Researcher: The starting design is an 88-residue minibinder against the Hypp6079 protein.

Target sequence, possibly one domain of the protein: MSKRLHRHADCLRVLSKANPKLRKAILSSVPNDLLKSICDCSHNVLSGNIRLTPGQKRGLSRHKNTLRQLSNKKIPLSRKRRTLIQKGGFLSLLLSPIISAITSLFGGRK

Starting binder: SAEEAFRRAAAELGKIIRLAIDPDEKGLVAAVDRILEAVRKKAGLEEIIEAYRELYRKYSGLLSKGLRELFHIYMRRLERLLEEARAQ

Backbone model:
Amino acid sequence: MSKRLHRHADCLRVLSKANPKLRKAILSSVPNDLLKSICDCSHNVLSGNIRLTPGQKRGLSRHKNTLRQLSNKKIPLSRKRRTLIQKGGFLSLLLSPIISAITSLFGGRK
Amino acid sequence: SAEEAFRRAAAELGKIIRLAIDPDEKGLVAAVDRILEAVRKKAGLEEIIEAYRELYRKYSGLLSKGLRELFHIYMRRLERLLEEARAQ
Repeated sequence: MSKRLHRHADCLRVLSKANPKLRKAILSSVPNDLLKSICDCSHNVLSGNIRLTPGQKRGLSRHKNTLRQLSNKKIPLSRKRRTLIQKGGFLSLLLSPIISAITSLFGGRK
Repeated sequence: SAEEAFRRAAAELGKIIRLAIDPDEKGLVAAVDRILEAVRKKAGLEEIIEAYRELYRKYSGLLSKGLRELFHIYMRRLERLLEEARAQ
């Protein structure tokens, strides 16, 4: 679990709870390091590193191409920011299992 | 306008903080809710930005590192928009 995910855990939690209008505003404002933490989330899910319920797995599979884009280091962060702003409806589904994993580490390891 | 952008950013910051904090921290909750009310009632821009400064001075220890970073990003934006509004 990366230090970047830990550093941004509260902001990731806000993004998972925010309505679409607030989520887009936050994504427009945040520094690149937070965007990279979202990309880390996508990488961890695609790599099978995060426990997912069957419902979460089904929901995220519908966004597989977007998750692959976020994980692709060749794609500029400015493009990923735009994608997240326009297509970010899946973020609560992506971020919730990550936050649960981070919360477990916080209570046990930090 | 700069004033409209200021009020949008101020409302956003208040909502971000409200979602992030422990609801059992009643002093911080009350402070954020008071600021959100002031924004909704179109309180003066200087009053709003000073209320956020006071909130941070009093409660920054209850905010995570990441939330403090986001707070500063929003505060710089609010300060810039205040200056723009004054120039009009």

How does it sit?

Modeller: All structures and binding effects here are computed, not measured. From binder helix 1, Glu12 rests against target Leu22 and Ala25, Lys15 against Leu22, Ile16 against Ile26, and Leu19 against Val14. The binder's loop residue Ser64 hydrogen-bonds to target Asp10. From binder helix 4, Leu70 meets target Cys11, Ile73 meets Pro31, and Tyr74 lies against Ser29, to which binder Arg77 forms a hydrogen bond.

Researcher: Take that arginine. If Arg77 to Gln were adopted, would it be worth keeping?

Modeller: No, predicted binding declines. Gln77 holds no lasting contact with the target, and the binder shifts. The shorter, neutral side chain probably cannot reach target Ser29.

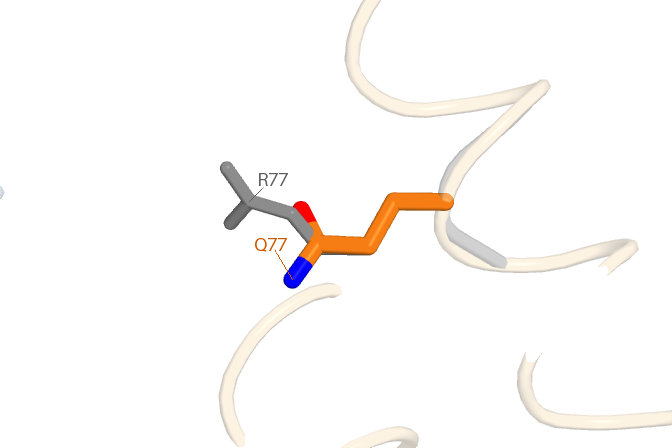
Arg77 to Gln, with the old binder laid onto the new pose, the old side chain gray and the new one orange; target residues, blue in close-ups, are too distant to appear. The close-ups each come from a single predicted structure, whose polar contacts are dashed; a bond that most other predictions lack is treated as absent in the text.

Researcher: Binder Leu67, in helix 4, grazes target Cys11. Should I expect Leu67 to Val to leave binding intact, or change it?

Modeller: Expect it to stay about the same. Val67 only brushes target Asp10 and Cys11. Binder Leu70 gains target Val30, but Ser64 loses its hydrogen bond and binder Lys65 nears the similarly charged target Arg7. These changes may offset each other. The starting design remains the running best.

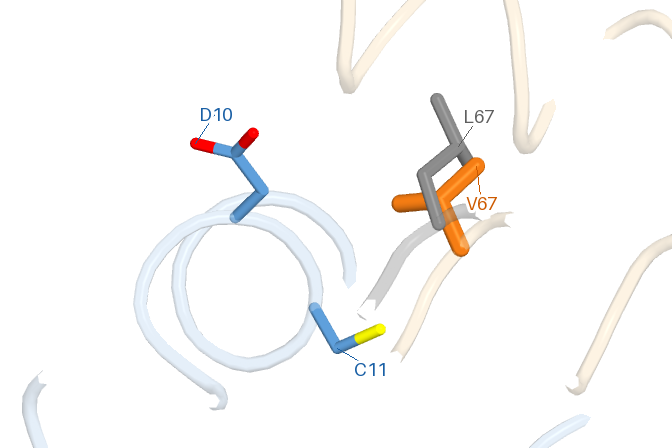
Leu67 to Val, with target Asp10 and Cys11.

Researcher: Binder Tyr74 lies against target Ser29. What does Tyr74 to Thr do to binding?

Modeller: It greatly weakens predicted binding. The binder adopts a different pose, with Thr74 just reaching target Leu105. The large ring may be needed to seat helix 4.

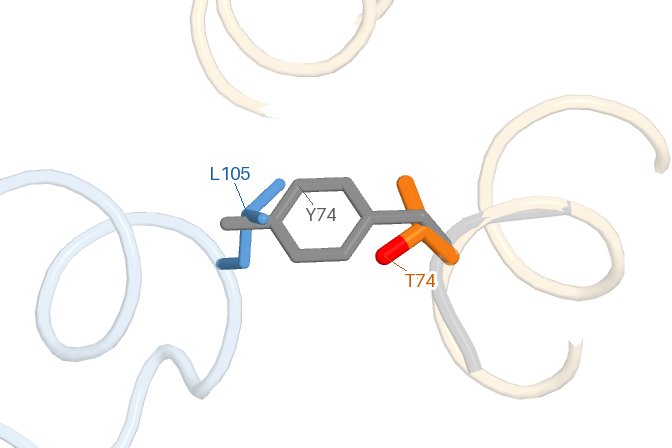
Tyr74 to Thr, with target Leu105 and the old binder laid onto the new pose.

Researcher: Binder Lys15, in helix 1, leans on target Leu22. Frankly, is Lys15 to Glu good or bad news?

Modeller: Good news: predicted binding rises, and this candidate becomes the running best. Glu15 only skims Leu22, so packing does not explain the gain. The target is rich in lysine and arginine, and swapping a positive charge for a negative one may suit it.

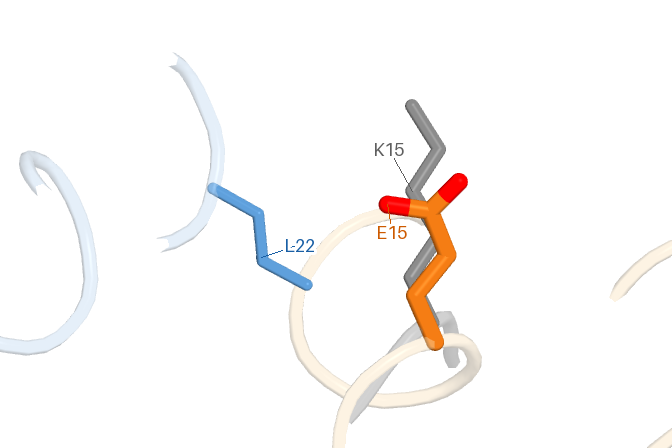
Lys15 to Glu, with target Leu22.

Researcher: One helical turn away, binder Glu12 sits against target Leu22. Does Glu12 to Asn undermine the running best or build on it?

Modeller: It undermines it severely in the predictions. Asn12 still meets Leu22, and binder Ile16 gains target Val14, so the contacts do not account for the loss. Glutamate's charge or length may be what matters.

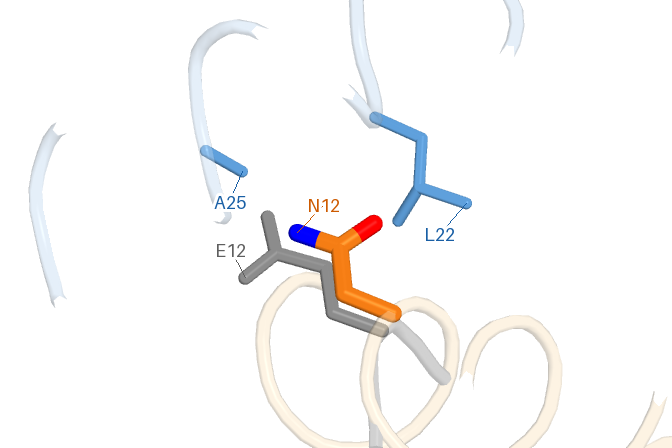
Glu12 to Asn, with target Leu22 and Ala25.

Researcher: Binder Tyr74 now lightly touches target Ala25 and Ser29. Good or bad for binding: Tyr74 to Phe?

Modeller: Neither, as modelled, so tyrosine stays. Phe74 makes the same light contacts. Set beside the threonine result, this suggests that the ring matters and its hydroxyl is dispensable.

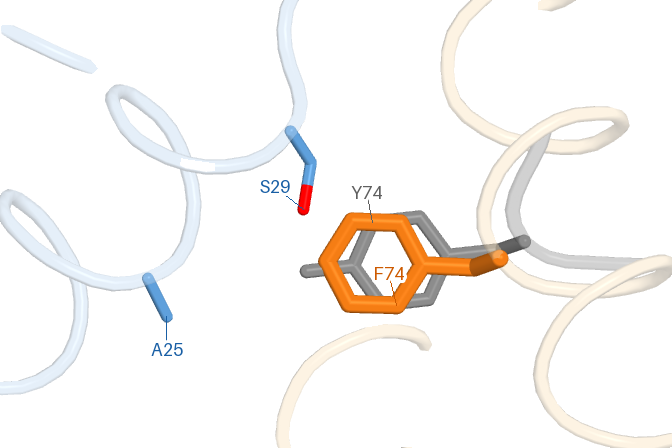
Tyr74 to Phe, with target Ala25 and Ser29.

Researcher: Binder Leu67 still grazes target Cys11. Would Leu67 to Ile be worth keeping?

Modeller: Yes, predicted binding improves, and Ile67 joins Glu15 in the running best. It settles against target Asp10 and Cys11. Isoleucine branches near the backbone, like valine, but has one more carbon, and that combination seems to fit this patch better than either leucine or valine.

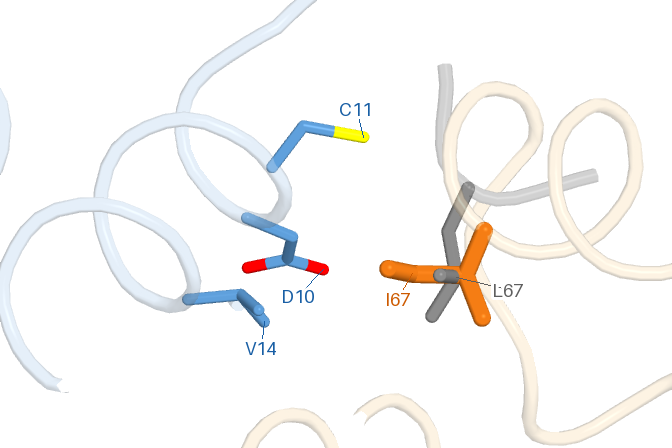
Leu67 to Ile, with target Asp10, Cys11 and Val14.

Researcher: Binder Glu12 lies across target Leu22 and Ala25. Should I expect Glu12 to Thr to leave binding intact, or change it?

Modeller: Expect a change, much for the worse. Thr12 keeps only Leu22. Binder Ile73 gains target Pro31, and Tyr74 packs against and hydrogen-bonds to target Ser29, but Arg77 loses its bond there and binder Leu19 leaves target Ala18. As with asparagine, a shorter, neutral side chain seems a poor substitute for glutamate.

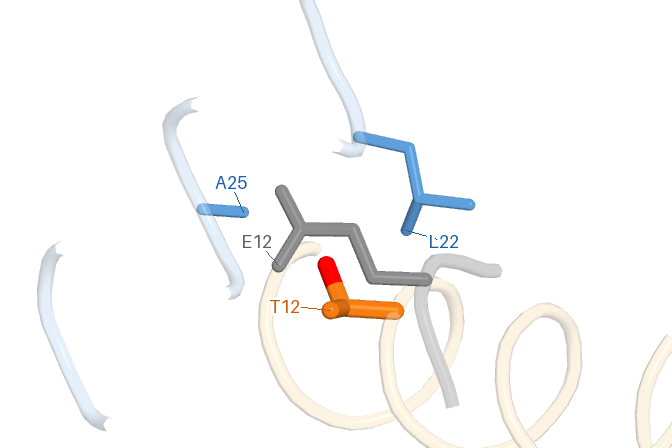
Glu12 to Thr, with target Leu22 and Ala25.

Researcher: Binder Leu70, in helix 4, presses on target Cys11. What does Leu70 to Val do?

Modeller: It sharply weakens computed binding. Val70 makes only glancing contact with target Cys11 and Val30, and is probably too short to fill the hydrophobic space between them.

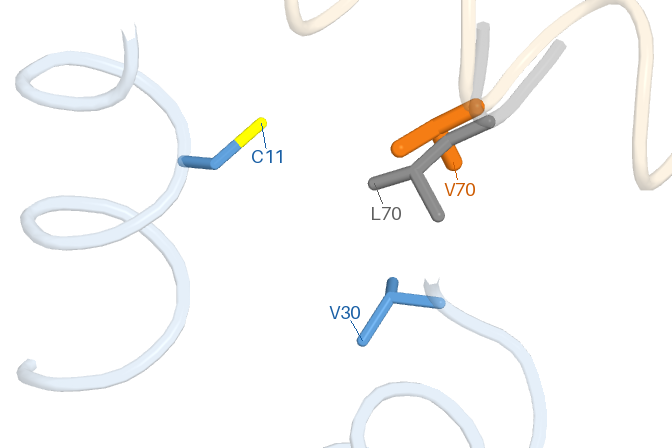
Leu70 to Val, with target Cys11 and Val30.

Researcher: At that same contact with target Cys11, is Leu70 to Thr good or bad news?

Modeller: Bad news: predicted binding suffers heavily. Thr70 hardly reaches Cys11, and binder Arg77 loses its hydrogen bond to target Ser29. Threonine is as short as valine and also polar, which likely suits this greasy spot poorly.

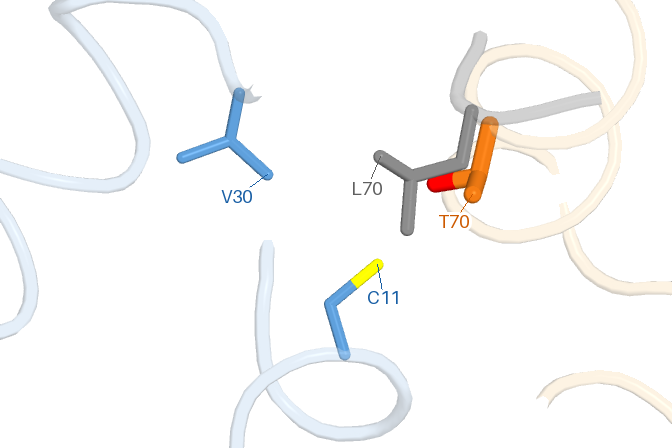
Leu70 to Thr, with target Cys11 and Val30.

Researcher: The running best has binder Arg77 hydrogen-bonded to target Ser29. Does Arg77 to Tyr undermine that design or build on it?

Modeller: It undermines it, with a large predicted loss. Tyr77 finds no stable partner. Binder Ile16 gains target Val14, but Leu19 loses target Ala18, and binder Lys65 approaches the positive target Arg7. A rigid ring apparently cannot replace arginine's flexible reach and charged tip.

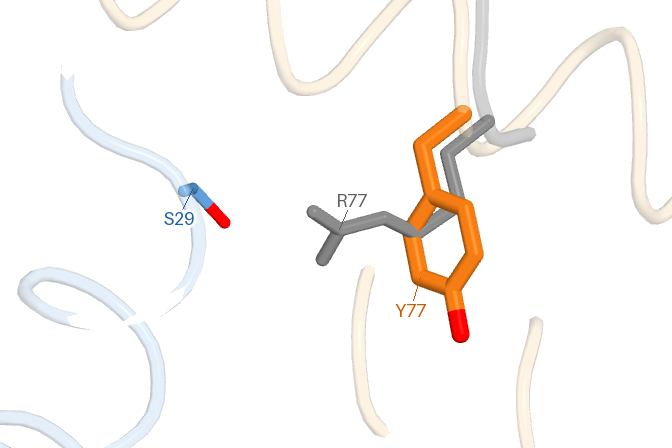
Arg77 to Tyr, with target Ser29.

Researcher: Binder Ala20, in helix 1, just brushes target Val14. Good or bad for binding: Ala20 to Tyr?

Modeller: Bad, by a wide predicted margin. Tyr20 rests on target Val14 and hydrogen-bonds to the backbone of Val14 and Ala18, but the pose moves. Binder Lys65, Ile67 and Glu69 gain contacts with target Asp10, Val14 and His8, respectively. Meanwhile binder Glu12 loses target Leu22, and Leu19 loses target Val14 and Lys17. The bulky ring probably displaces helix 1, costing more than the new contacts return.

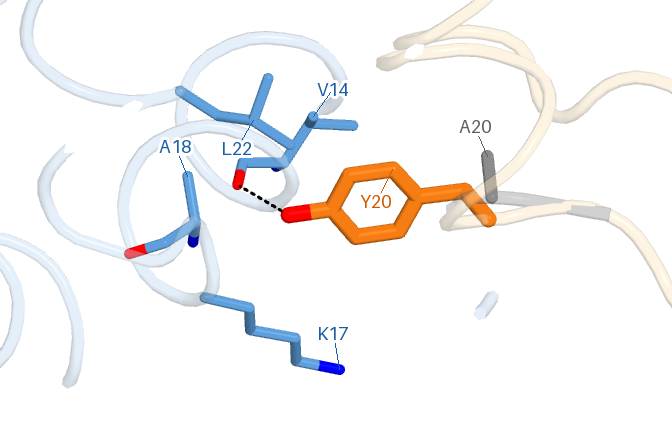
Ala20 to Tyr, with target Val14, Lys17, Ala18 and Leu22, and the old binder laid onto the new pose.

Researcher: Back to binder Leu70, against target Cys11. If Leu70 to Ile were adopted, would it be worth keeping?

Modeller: No, modelled binding declines, though less than with valine or threonine. Ile70 meets both target Cys11 and Val30, so lost contact is not the explanation. All three replacements branch next to the backbone, which may sit awkwardly at this point in the helix.

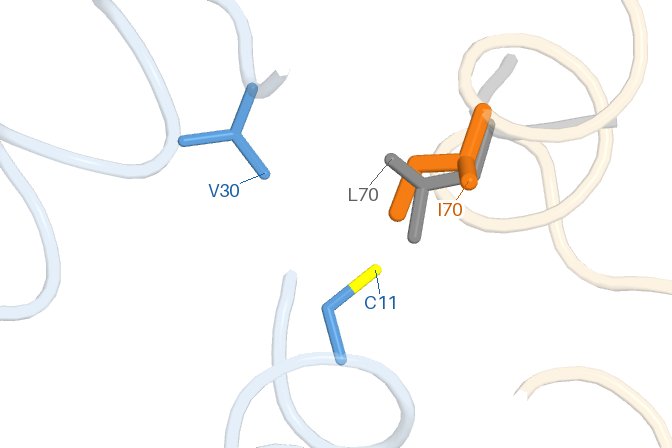
Leu70 to Ile, with target Cys11 and Val30.

Researcher: At the binder's hydrogen bond to target Ser29, should I expect Arg77 to Leu to leave binding intact, or change it?

Modeller: Expect it to get much worse. Leu77 has no persistent target contact, and its side chain cannot hydrogen-bond. With glutamine and tyrosine also falling short, the position seems to need arginine's particular length and chemistry.

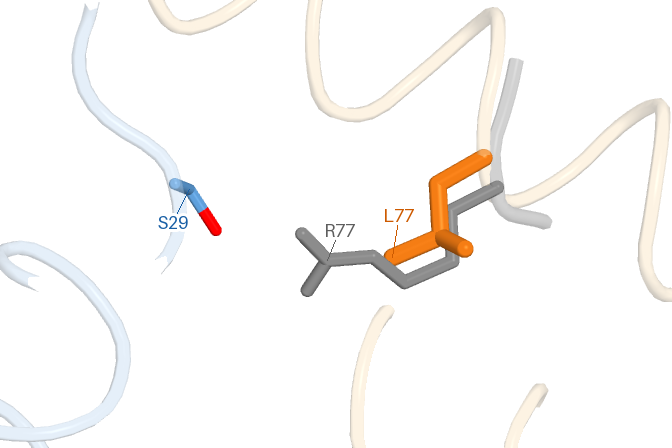
Arg77 to Leu, with target Ser29.

Researcher: Where the binder's leucine meets target Cys11, what does Leu70 to Met do?

Modeller: Nothing notable; predicted binding holds steady, and leucine stays. Met70 lies against target Val30 instead. That fits a preference for a fairly long hydrophobic side chain without a branch next to the backbone.

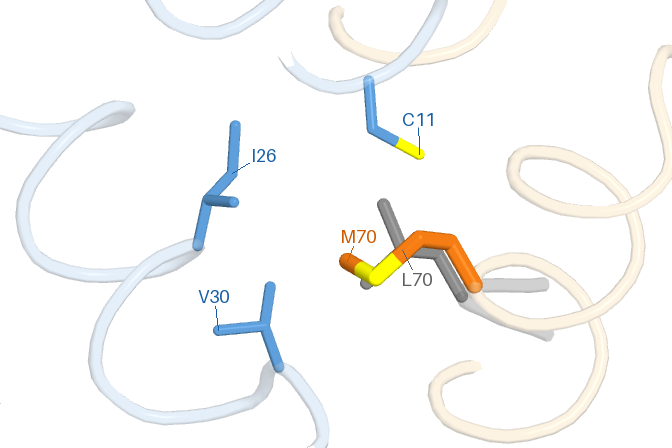
Leu70 to Met, with target Cys11, Ile26 and Val30.

Researcher: Binder Lys65, at the start of helix 4, has no lasting target contact. Frankly, is Lys65 to Pro good or bad news?

Modeller: Good news: computed binding rises, and Pro65 enters the running best. It has no stable contact either, but the backbone of binder Ala20 gains a hydrogen bond to target Arg109, while binder Glu69 and Leu70 pick up target Pro31 and Val30, respectively. Proline often suits a helix's first turn and may steady this one. Removing a positive charge that can approach target Arg7 could also help.

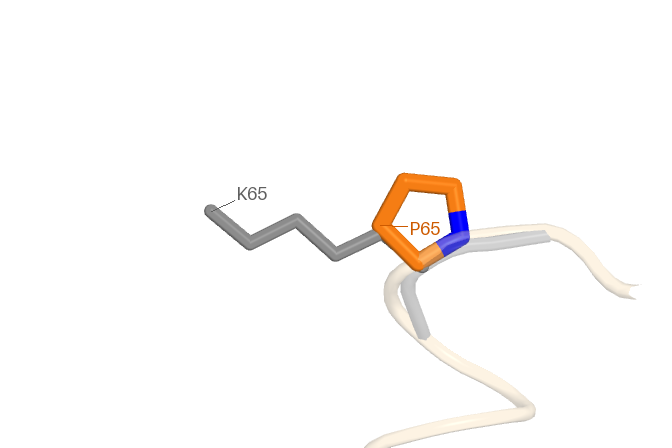
Lys65 to Pro, with no target residue near enough to draw.

Researcher: Binder Ala11, in helix 1, has no regular partner on the target. Does Ala11 to Lys undermine the running best or build on it?

Modeller: It keeps pace in the predictions and is not carried forward. Lys11 finds no partner either, so this position probably lies outside the interface.

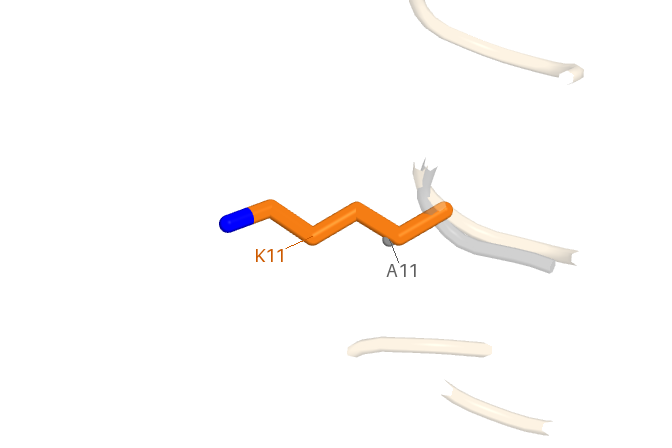
Ala11 to Lys, with no target residue near enough to draw.

Researcher: Binder Tyr74 now skims target Ala25, Ile26 and Ser29. Good or bad in this background: Tyr74 to Phe?

Modeller: Neither, by prediction, and tyrosine stays. Phe74 brushes Ala25 and Ser29. Binder Ile16 gains target Leu22, while Leu70 loses target Val30 and Arg77 loses its bond to target Ser29. The ring again seems sufficient, and that hydrogen bond alone may not explain the value of Arg77.

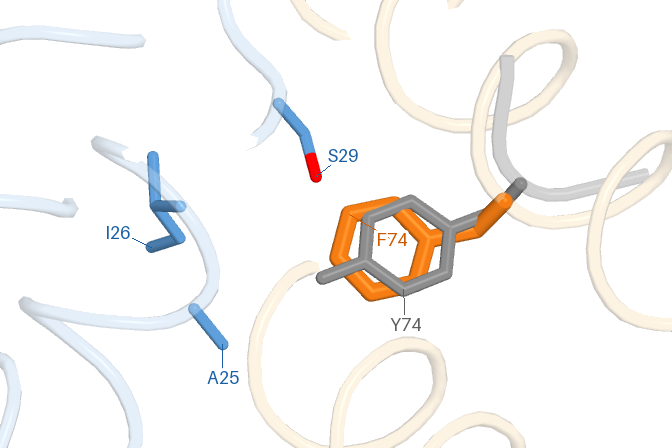
Tyr74 to Phe, with target Ala25, Ile26 and Ser29.

Researcher: Binder Glu12 still rests on target Leu22 and Ala25. Would Glu12 to Pro be worth keeping?

Modeller: No, predicted binding declines. Pro12 retains only Ala25. Binder Ile16, Leu70 and Tyr74 gain target Val14, Cys11 and Ser29, respectively, but the contacts that arrived with Pro65 disappear. Losing glutamate's charge and reach is again a plausible cause, though the contacts do not show why proline costs less than asparagine or threonine.

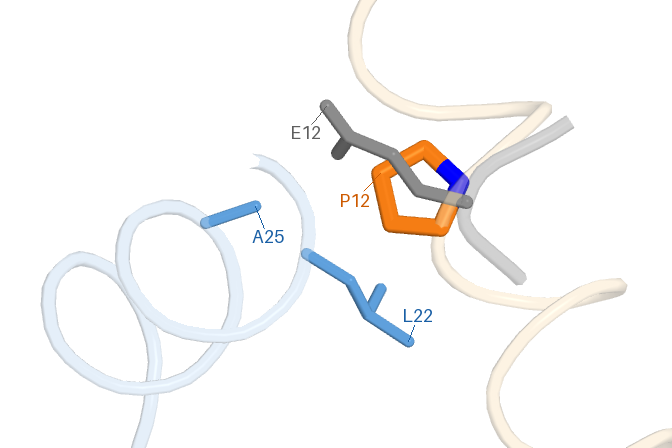
Glu12 to Pro, with target Leu22 and Ala25.

Researcher: Which design is best overall?

Modeller: The one carrying Lys15 to Glu, Leu67 to Ile and Lys65 to Pro. It is predicted to bind far better than the start, and its interface is modelled with confidence.

Final binder: SAEEAFRRAAAELGEIIRLAIDPDEKGLVAAVDRILEAVRKKAGLEEIIEAYRELYRKYSGLLSPGIRELFHIYMRRLERLLEEARAQ

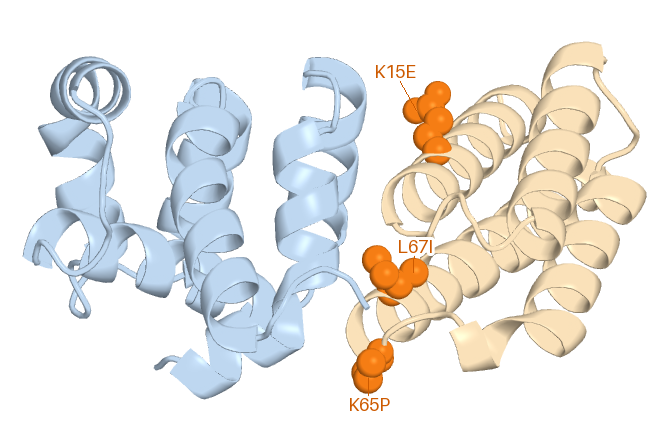
The whole final complex, with the target pale blue, the binder pale orange and the side chains that differ from the start as orange spheres.

Researcher: What does this target want from a binder?

Modeller: The predictions favor two helices sharing the interface. On binder helix 1, they favor glutamates at 12 and 15 beside target Leu22, and a small residue at 20, whose backbone bonds to target Arg109. Binder Ile16 covers target Ile26, Leu19 covers target Val14, Lys17 and Ala18, and the loop's Ser64 bonds to target Asp10, though no edit tests those three.

On binder helix 4, they favor proline at 65, isoleucine at 67 against target Asp10 and Cys11, leucine or methionine at 70 near target Val30, an aromatic ring at 74, and arginine at 77 reaching target Ser29. They disfavor shorter, neutral residues at 12, a bulky ring at 20, branching next to the backbone at 70, and giving up the ring at 74 or the arginine at 77.